A histidine ringed by glutamates is the most distinctive residue at this site on the YubB ferredoxin-like domain-containing protein from Alphaproteobacteria. It sits on a largely helical surface where acidic side chains border a patch of alanines and leucine. The binder facing it is a helical minibinder of 68 residues.

The target sequence, possibly one domain of the full protein, is: MADRVSASITIGGTLSRSLLPDLAALIEAEGLSTEWDGEPFTPAQFPDNAPLELMAHEVAWGRFEALEHWCVEHGLAFTRWSGAYPGQWGAERAVFTGAGEVQCYAADEDDYLLIGRCTAERLGSYAAILAHFAAGDFAVPPLSLTS

The starting binder is: NSSKYLSEEFLYRAYFDALFRAGLRLKKKYGNMSEEEIRQAVLYIFEKYKNGTFAQMFEALKQKFKSR

Predicted complex (target, then binder):
């Protein structure tokens, strides 16, 4: 049995309408809701020109692996927060801007970014530290559909 | 192309796990398939629809529960 924590994911960017059924199926398969302790997601809950915010408790390893990989494959931006599993990992924010690689940032249980001493020392300047936080504070764009 | 390579990774790691976990949730709702029967159904669906979409795979899994 995998170690499980609460997690949330916010998704946005431009998506072909033909791919909407796959996104909806992945959200349902990952057991996500639009509210903590809410009812299962339904396609009627897709937002109109807003980021899609989803969450679940008891998430294996704090990751929505299939959904996150699908987002990377299709260039959909996201941020994912996962809670700490004491003794094994700390709370984390993963950021995908729509291109490149997913970057991870230390966070607290309220999804506020933190920086550890080792990371701050590696960055080596106040300017680099500010850039690190600016990157991790990435704002997910609205989800919009194209024909 | 790079999406072909990413699709293989999904099929062997992320998609399989997502379908299996979804099957375990469906088992709680329908109660008509054992965990091993779900695993075998997911393996079959994975091979049958490996060139398809996740939506096709998930619908096939739901039909396994509904047809019992």
């Amino acid at each position: 049995m995998a170690d499980r924590v609460s997690a949330s994911i916010t998704i946005g960017g431009t998506l072909s309408r033909s791919l909407l059924p796959d996104l909806a199926a992945l959200i349902e398969a990952e057991g996500l809701s639009t509210e903590w302790d809410g009812e299962p997601f339904t396609p009627a809950q897709f937002p109109d020109n807003a980021p899609l915010e989803l969450m679940a408790h008891e998430v294996a390893w704090g990751r929505f692996e299939a959904l996150e990989h699908w987002c990377v494959e299709h260039g959909l931006a996201f941020t994912r927060w996962s809670g700490a599993y004491p003794g094994q990992w700390g709370a984390e924010r993963a950021v995908f801007t729509g291109a490149g690689e997913v970057q991870c940032y230390a966070a607290d249980e309220d999804d506020y970014l933190l920086i550890g001493r080792c990371t701050a020392e590696r960055l080596g300047s106040y300017a680099a530290i500010l850039a690190h936080f600016a990157a991790g504070d990435f704002a997910v764009p609205p989800l919009s559909l194209t024909s | 192309n790079s999406s072909k390579y990413l699709s293989e990774e999904f099929l062997y790691r992320a998609y399989f796990d997502a379908l299996f976990r979804a099957g375990l949730r469906l088992k709680k709702k329908y109660g008509n398939m054992s965990e091993e029967e779900i695993r075998q159904a997911v393996l079959y669906i994975f091979e049958k629809y490996k060139n398809g979409t996740f939506a096709q795979m998930f619908e096939a899994l739901k039909q396994k529960f509904k047809s019992r």

All structures here are computer models, and all effects on binding are predicted from them, not measured.

At the start, binder helix 2 runs from target H69, past A66, to A29 and E30. Binder helix 4 covers the target from P21 to A29. Salt bridges join binder R21 to target E30 and binder K62 to target E28. Each round alters the best design so far, called the template, and is judged against it.

Round 1 makes the change R25N in binder helix 2, where the arginine hydrogen-bonds to the backbone of target A29. The modelled interface deteriorates sharply, and the binder can no longer be placed reliably. Asparagine is probably too short to reach that backbone, and it lacks a positive charge to complement the acidic surroundings.

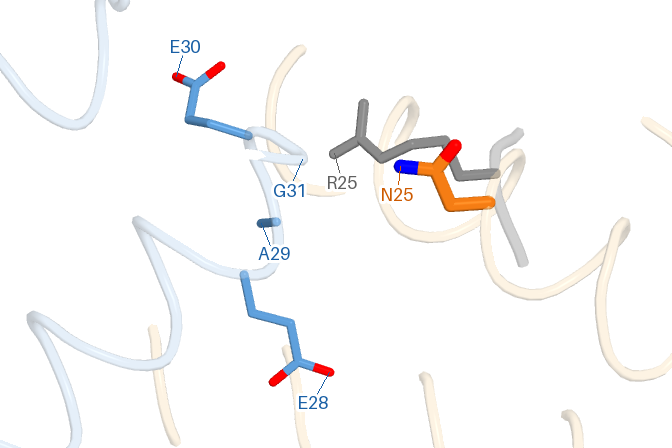
Binder R25N beside target E28, A29, E30 and G31, with the old side chain gray, the new one orange and the target's residues blue. Throughout, dashed lines are the polar contacts of just the one model drawn; only those that persist from model to model count as bonds in the text.

Round 2 pairs F10W with A55M. Binder F10 rests on target H69, while A55, in helix 4, touches target P21 and D22 and has a backbone hydrogen bond with D22. Together the changes make the modelled interface deteriorate. W10 still meets the histidine, M55 keeps the hydrogen bond but shifts its packing from target D22 to A25, and binder R25 gains contact with target E30. Either larger side chain could be the poorer fit.

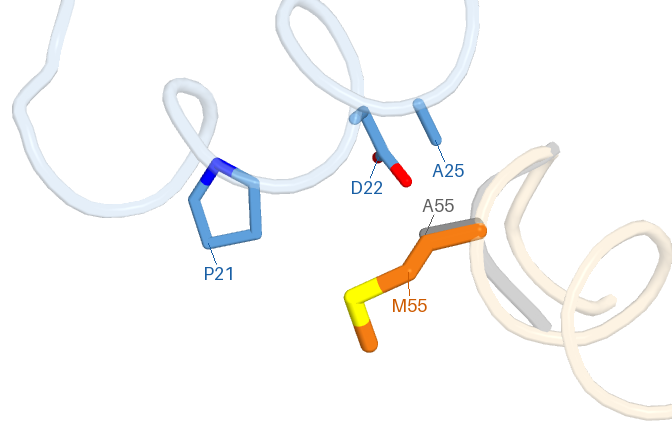
Binder A55M with target P21, D22 and A25.

In round 3, F10Y adds a hydroxyl to the ring against target H69, and Y12R replaces a helix 2 tyrosine that has no lasting target contact. The modelled interface is essentially unchanged. Y10 stays on the histidine and R12 finds no steady partner, which may be why the added charge brings no evident gain.

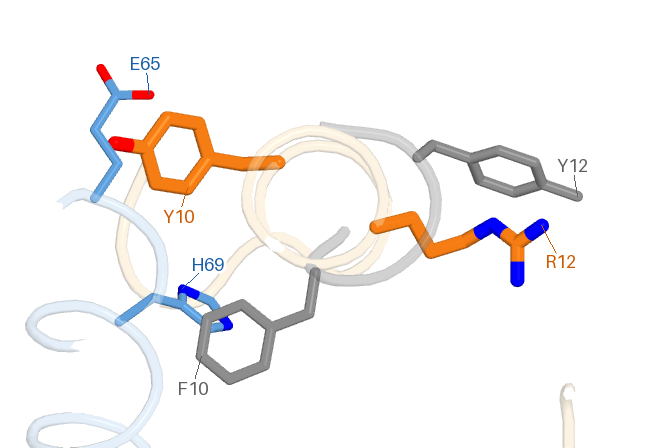
Binder F10Y and Y12R with target E65 and H69, the old binder superimposed on the new pose.

Round 4 tries F58A, at a helix 4 ring that lies across target A25, E28 and A29. A large deterioration of the modelled interface follows, with no dependable pose. Target alanines project very little, so the binder probably has to supply the bulk here, and a methyl group supplies too little.

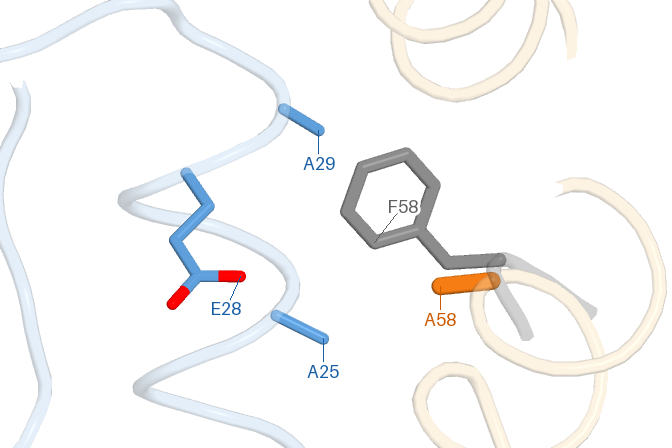
Binder F58A opposite target A25, E28 and A29.

Round 5 combines F10Y, at the contact with target H69, and A55S, at the contact with target P21 and D22. The modelled interface holds level. Y10 now leans on target E65, while S55 keeps the alanine's packing and backbone hydrogen bond. Serine seems small enough to fit the same space.

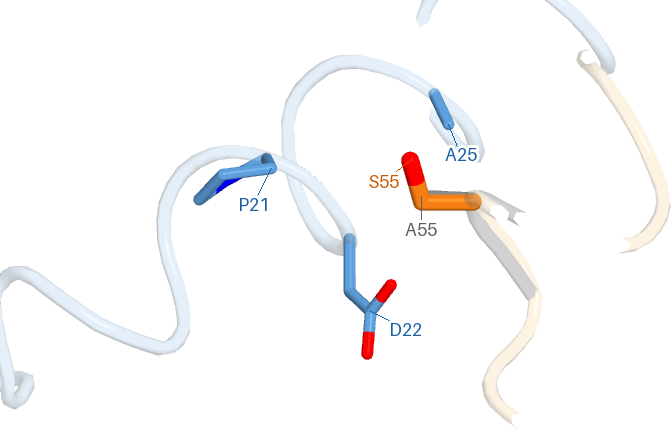
Binder A55S next to target P21, D22 and A25.

The change in round 6 is Y44D, at a helix 3 position with no consistent target contact. The modelled interface improves, and D44 enters the template. The aspartate has no steady partner on the target either, so direct contacts do not explain the gain.

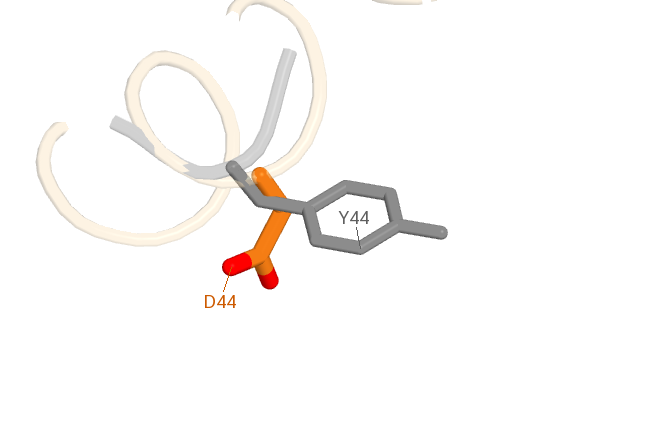
Binder Y44D, with no target residue near enough to draw.

Round 7 introduces Y15I in helix 2, where the tyrosine covers target A66. Here the modelled interface deteriorates. I15 only grazes that alanine, binder T53 loses its hydrogen bond and packing with target D22, and binder A55 leaves target P21, although binder F10 gains target E65. The shorter, branched side chain may fail to span the gap, letting the binder shift.

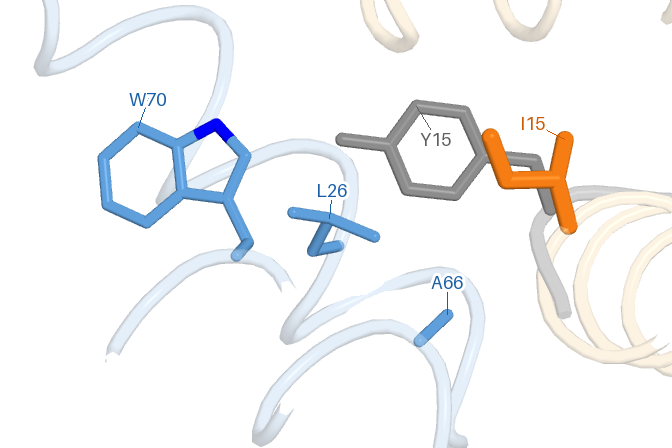
Binder Y15I with target L26, A66 and W70.

Round 8 tests R25V. In the current template, this arginine hydrogen-bonds to the backbone of target A29 and also lies against G31. With valine, the modelled interface deteriorates. V25 makes no lasting target contact, and binder T53 again lets go of target D22. A short hydrocarbon side chain cannot donate the hydrogen bond, which likely accounts for part of the loss.

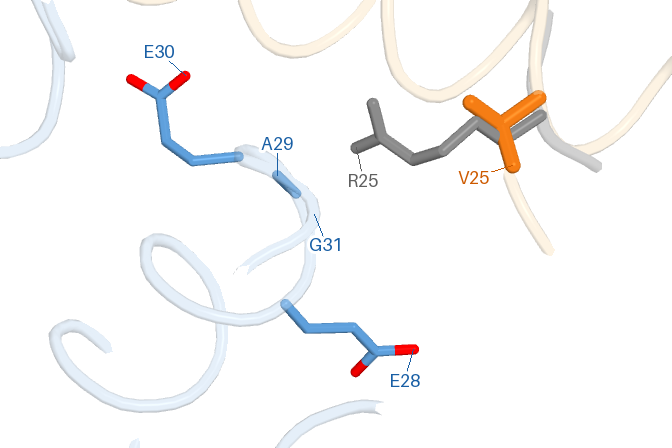
Binder R25V near target E28, A29, E30 and G31.

In round 9, R25Q replaces the same arginine, with its contacts to target A29 and G31. The modelled interface deteriorates severely. Glutamine can donate hydrogen bonds, yet Q25 finds no steady partner. All three replacements point to a need for arginine's reach and charge, though the contacts do not explain why valine costs less.

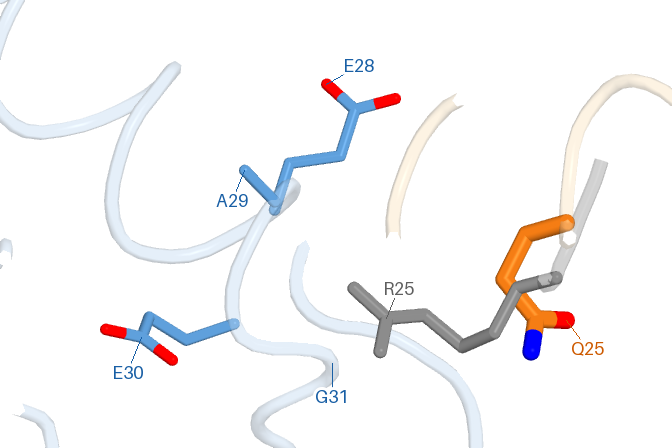
Binder R25Q near target E28, A29, E30 and G31.

Round 10 makes A14L, at a helix 2 alanine that sits against target E65 and A66. Little changes in the quality of the modelled interface. L14 touches target E65 and H69, and binder F10 loses the histidine. Meanwhile binder Y15 gains target L26, and binder D17 is no longer close to the like charge of target E65. The gains and losses plausibly cancel, and the template keeps its alanine.

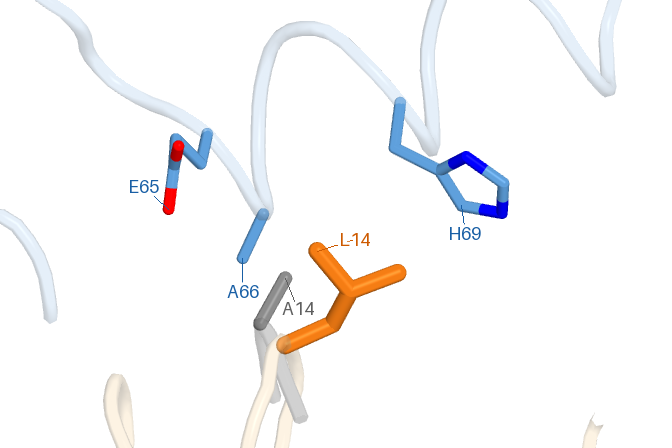
Binder A14L with target E65, A66 and H69.

Round 11 brings together F10Y, at the ring on target H69, and F58L, at the ring over target A25, E28 and A29. The modelled interface improves, so both are carried forward. Y10 now hydrogen-bonds to the histidine as well as resting on it, and L58 retains target A25 and E28. Binder Y15 gains target L26, while binder F54 loses a backbone hydrogen bond with target D22. Leucine apparently offers enough bulk where alanine did not. F10Y brought no gain in its earlier pairings, but neither change is tested alone, so the credit cannot be assigned.

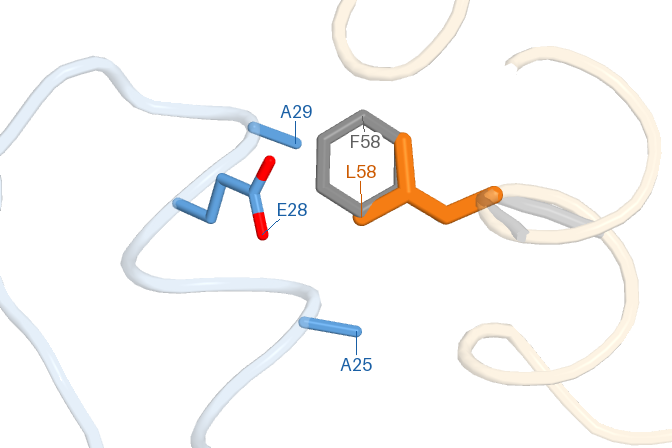
Binder F58L opposite target A25, E28 and A29.

Round 12 couples S2E, at a helix 1 serine without a steady target contact, with F54K, at a helix 4 ring seated on target A25, L26 and A29. The result is a steep deterioration of the modelled interface, and no reliable pose emerges. Burying a charged lysine on that nonpolar patch is the likelier cause, although a contribution from S2E cannot be excluded.

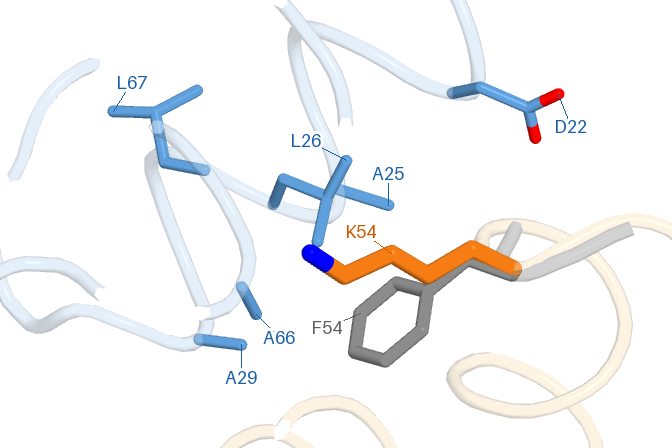
Binder F54K, superimposed on the earlier design's pose, with target D22, A25, L26, A29, A66 and L67.

Round 13 alters two helix 2 alanines with A18I and A22I. Binder A18 only brushes target A29 and A66, while binder A22 sits against target A29. The modelled interface deteriorates greatly, leaving the binder's placement uncertain. Alanines often allow helices to approach closely, and isoleucine at either position may wedge them apart.

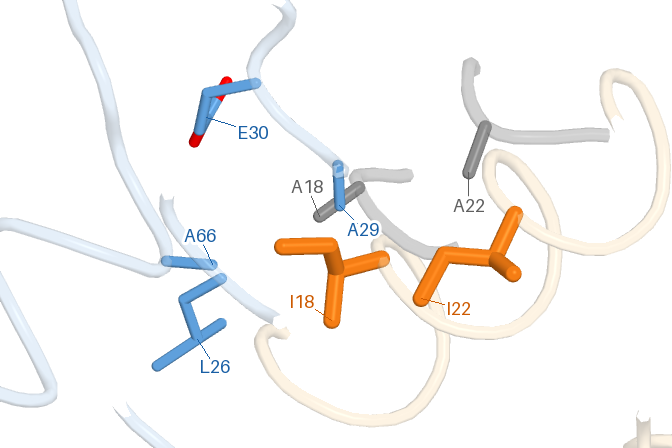
Binder A18I and A22I facing target L26, A29, E30 and A66.

In round 14, A14I replaces the alanine on target E65 and A66, and A22I the one on target A29. Again the modelled interface deteriorates sharply. Both isoleucines keep the old contacts and I14 adds target H69, but binder L58 loses target E28. A22I is common to this round and the previous one, which suggests crowding at target A29. Still, it is never isolated, and a position that accepts leucine, as 14 does, need not accept isoleucine.

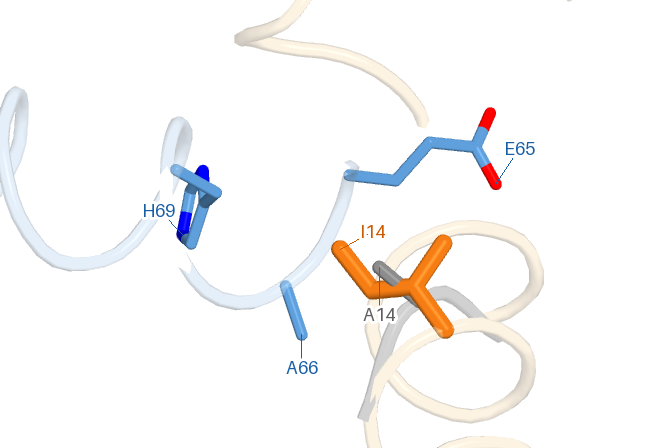
Binder A14I with target E65, A66 and H69.

Round 15 applies L58G to the leucine touching target A25 and E28. The modelled interface deteriorates heavily, and no trustworthy pose is found. As with alanine here, lost nonpolar bulk is the likely reason, and glycine's flexibility may also loosen helix 4.

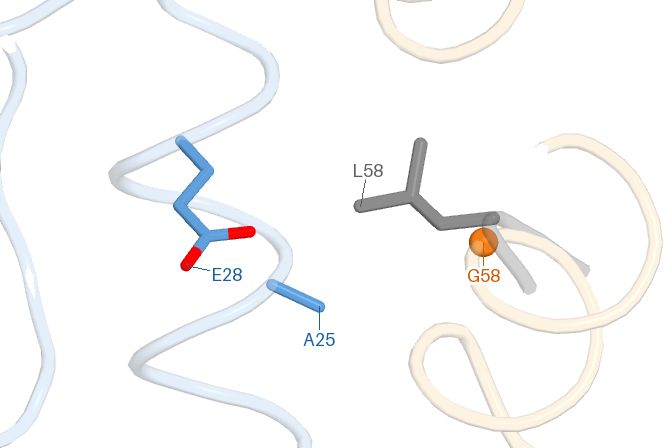
Binder L58G opposite target A25 and E28.

Round 16 makes L11K in helix 2, where the leucine lies against target H69. The modelled interface improves greatly, and K11 joins the template. The lysine keeps the histidine contact and adds a salt bridge to target E73. In helix 1, binder Y5 now hydrogen-bonds to target E68 and nestles against E68 and V72, while binder Y15 loses target L26. Lysine seems to suit this spot because its hydrocarbon stem can pack much as leucine does while its charged tip reaches a neighbouring acid.

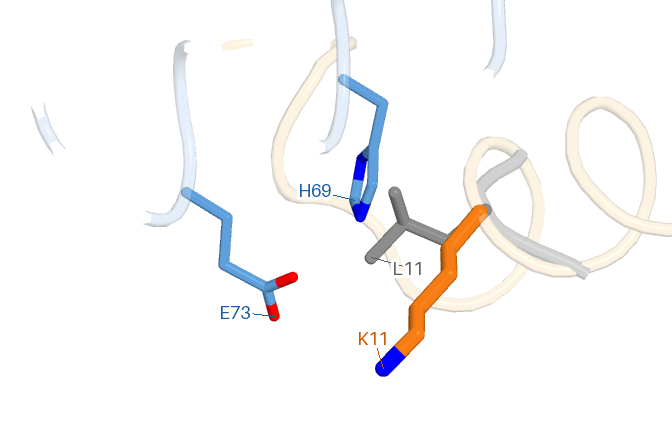
Binder L11K with target H69 and E73.

Round 17 tries D44E, lengthening a helix 3 side chain that has no regular target contact. The modelled interface neither improves nor deteriorates appreciably, and D44 stays. E44 also remains clear of the target, so a swap that preserves the charge presumably has little to disturb.

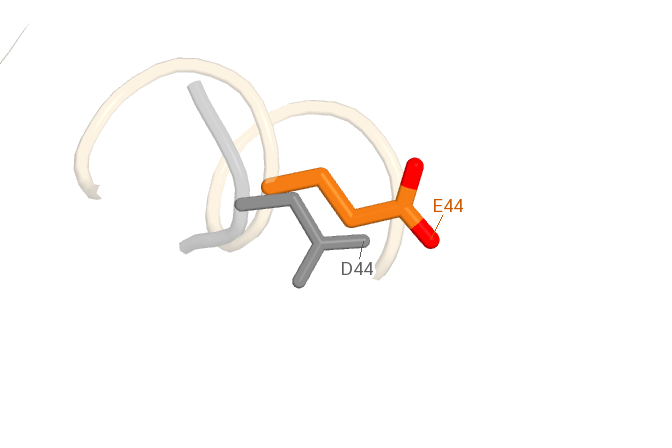
Binder D44E, with no target residue within drawing range.

In round 18, R13K replaces a helix 2 arginine that forms a salt bridge with target E65 in the template. The modelled interface comes out about the same, and R13 is retained. K13 makes the same bridge, suggesting that either positive side chain serves here.

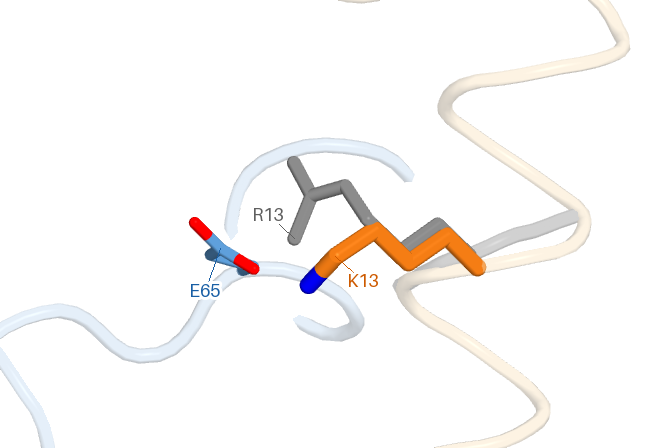
Binder R13K beside target E65.

Round 19 combines Y10F and F46L. Binder Y10 by now rests on target E65 and H69 without its earlier hydrogen bond, and F46, in helix 3, has no steady target contact. With this pair the modelled interface improves, and both changes are kept. F10 touches the same two residues, and L46 stays off the target. Shedding an unpaired hydroxyl or adjusting the binder's own packing could help, but the contacts do not settle the cause.

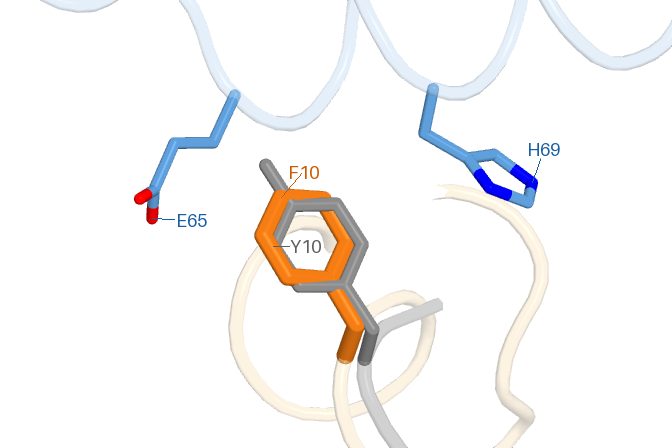
Binder Y10F with target E65 and H69.

The design from round 19 is the best overall, with a confidently modelled interface that is greatly improved over the start. It carries L11K, Y44D, F46L and F58L, and position 10 is back to phenylalanine.

Its sequence is: NSSKYLSEEFKYRAYFDALFRAGLRLKKKYGNMSEEEIRQAVLDILEKYKNGTFAQMLEALKQKFKSR

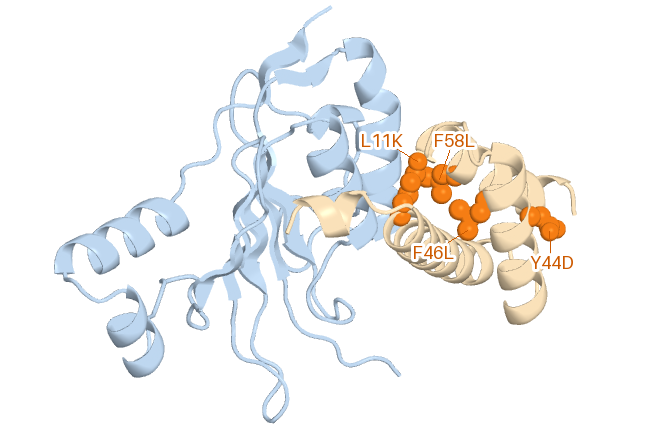
The whole final complex, with the target pale blue, the binder pale orange and the side chains that differ from the start as orange spheres.

Around target H69, the predictions favor an aromatic ring at binder position 10, tyrosine over isoleucine at 15 and, above all, lysine at 11. The lysine's salt bridge to target E73 does not persist in the final model, so it may be only part of the benefit. Helix 1 extends this end of the interface, with binder Y5 and L6 against target V72. Binder position 13 accepts arginine or lysine opposite target E65.

Around target A25, L26 and A29, the predictions favor nonpolar bulk from helix 4, with phenylalanine at binder position 54 and leucine or phenylalanine at 58. They also favor arginine at binder position 25 to reach the target backbone, while binder R21 and K62, never varied, pair with the flanking glutamates. Away from the interface, an acidic residue at binder position 44 is preferred to tyrosine, for reasons the contacts leave open.

The clearest things to avoid in the binder are replacing R25 with a shorter neutral residue and shrinking position 58 to alanine or glycine. On the less certain evidence of paired changes, the predictions also favor keeping charge out of position 54 and keeping positions 18, 22 and 55 small.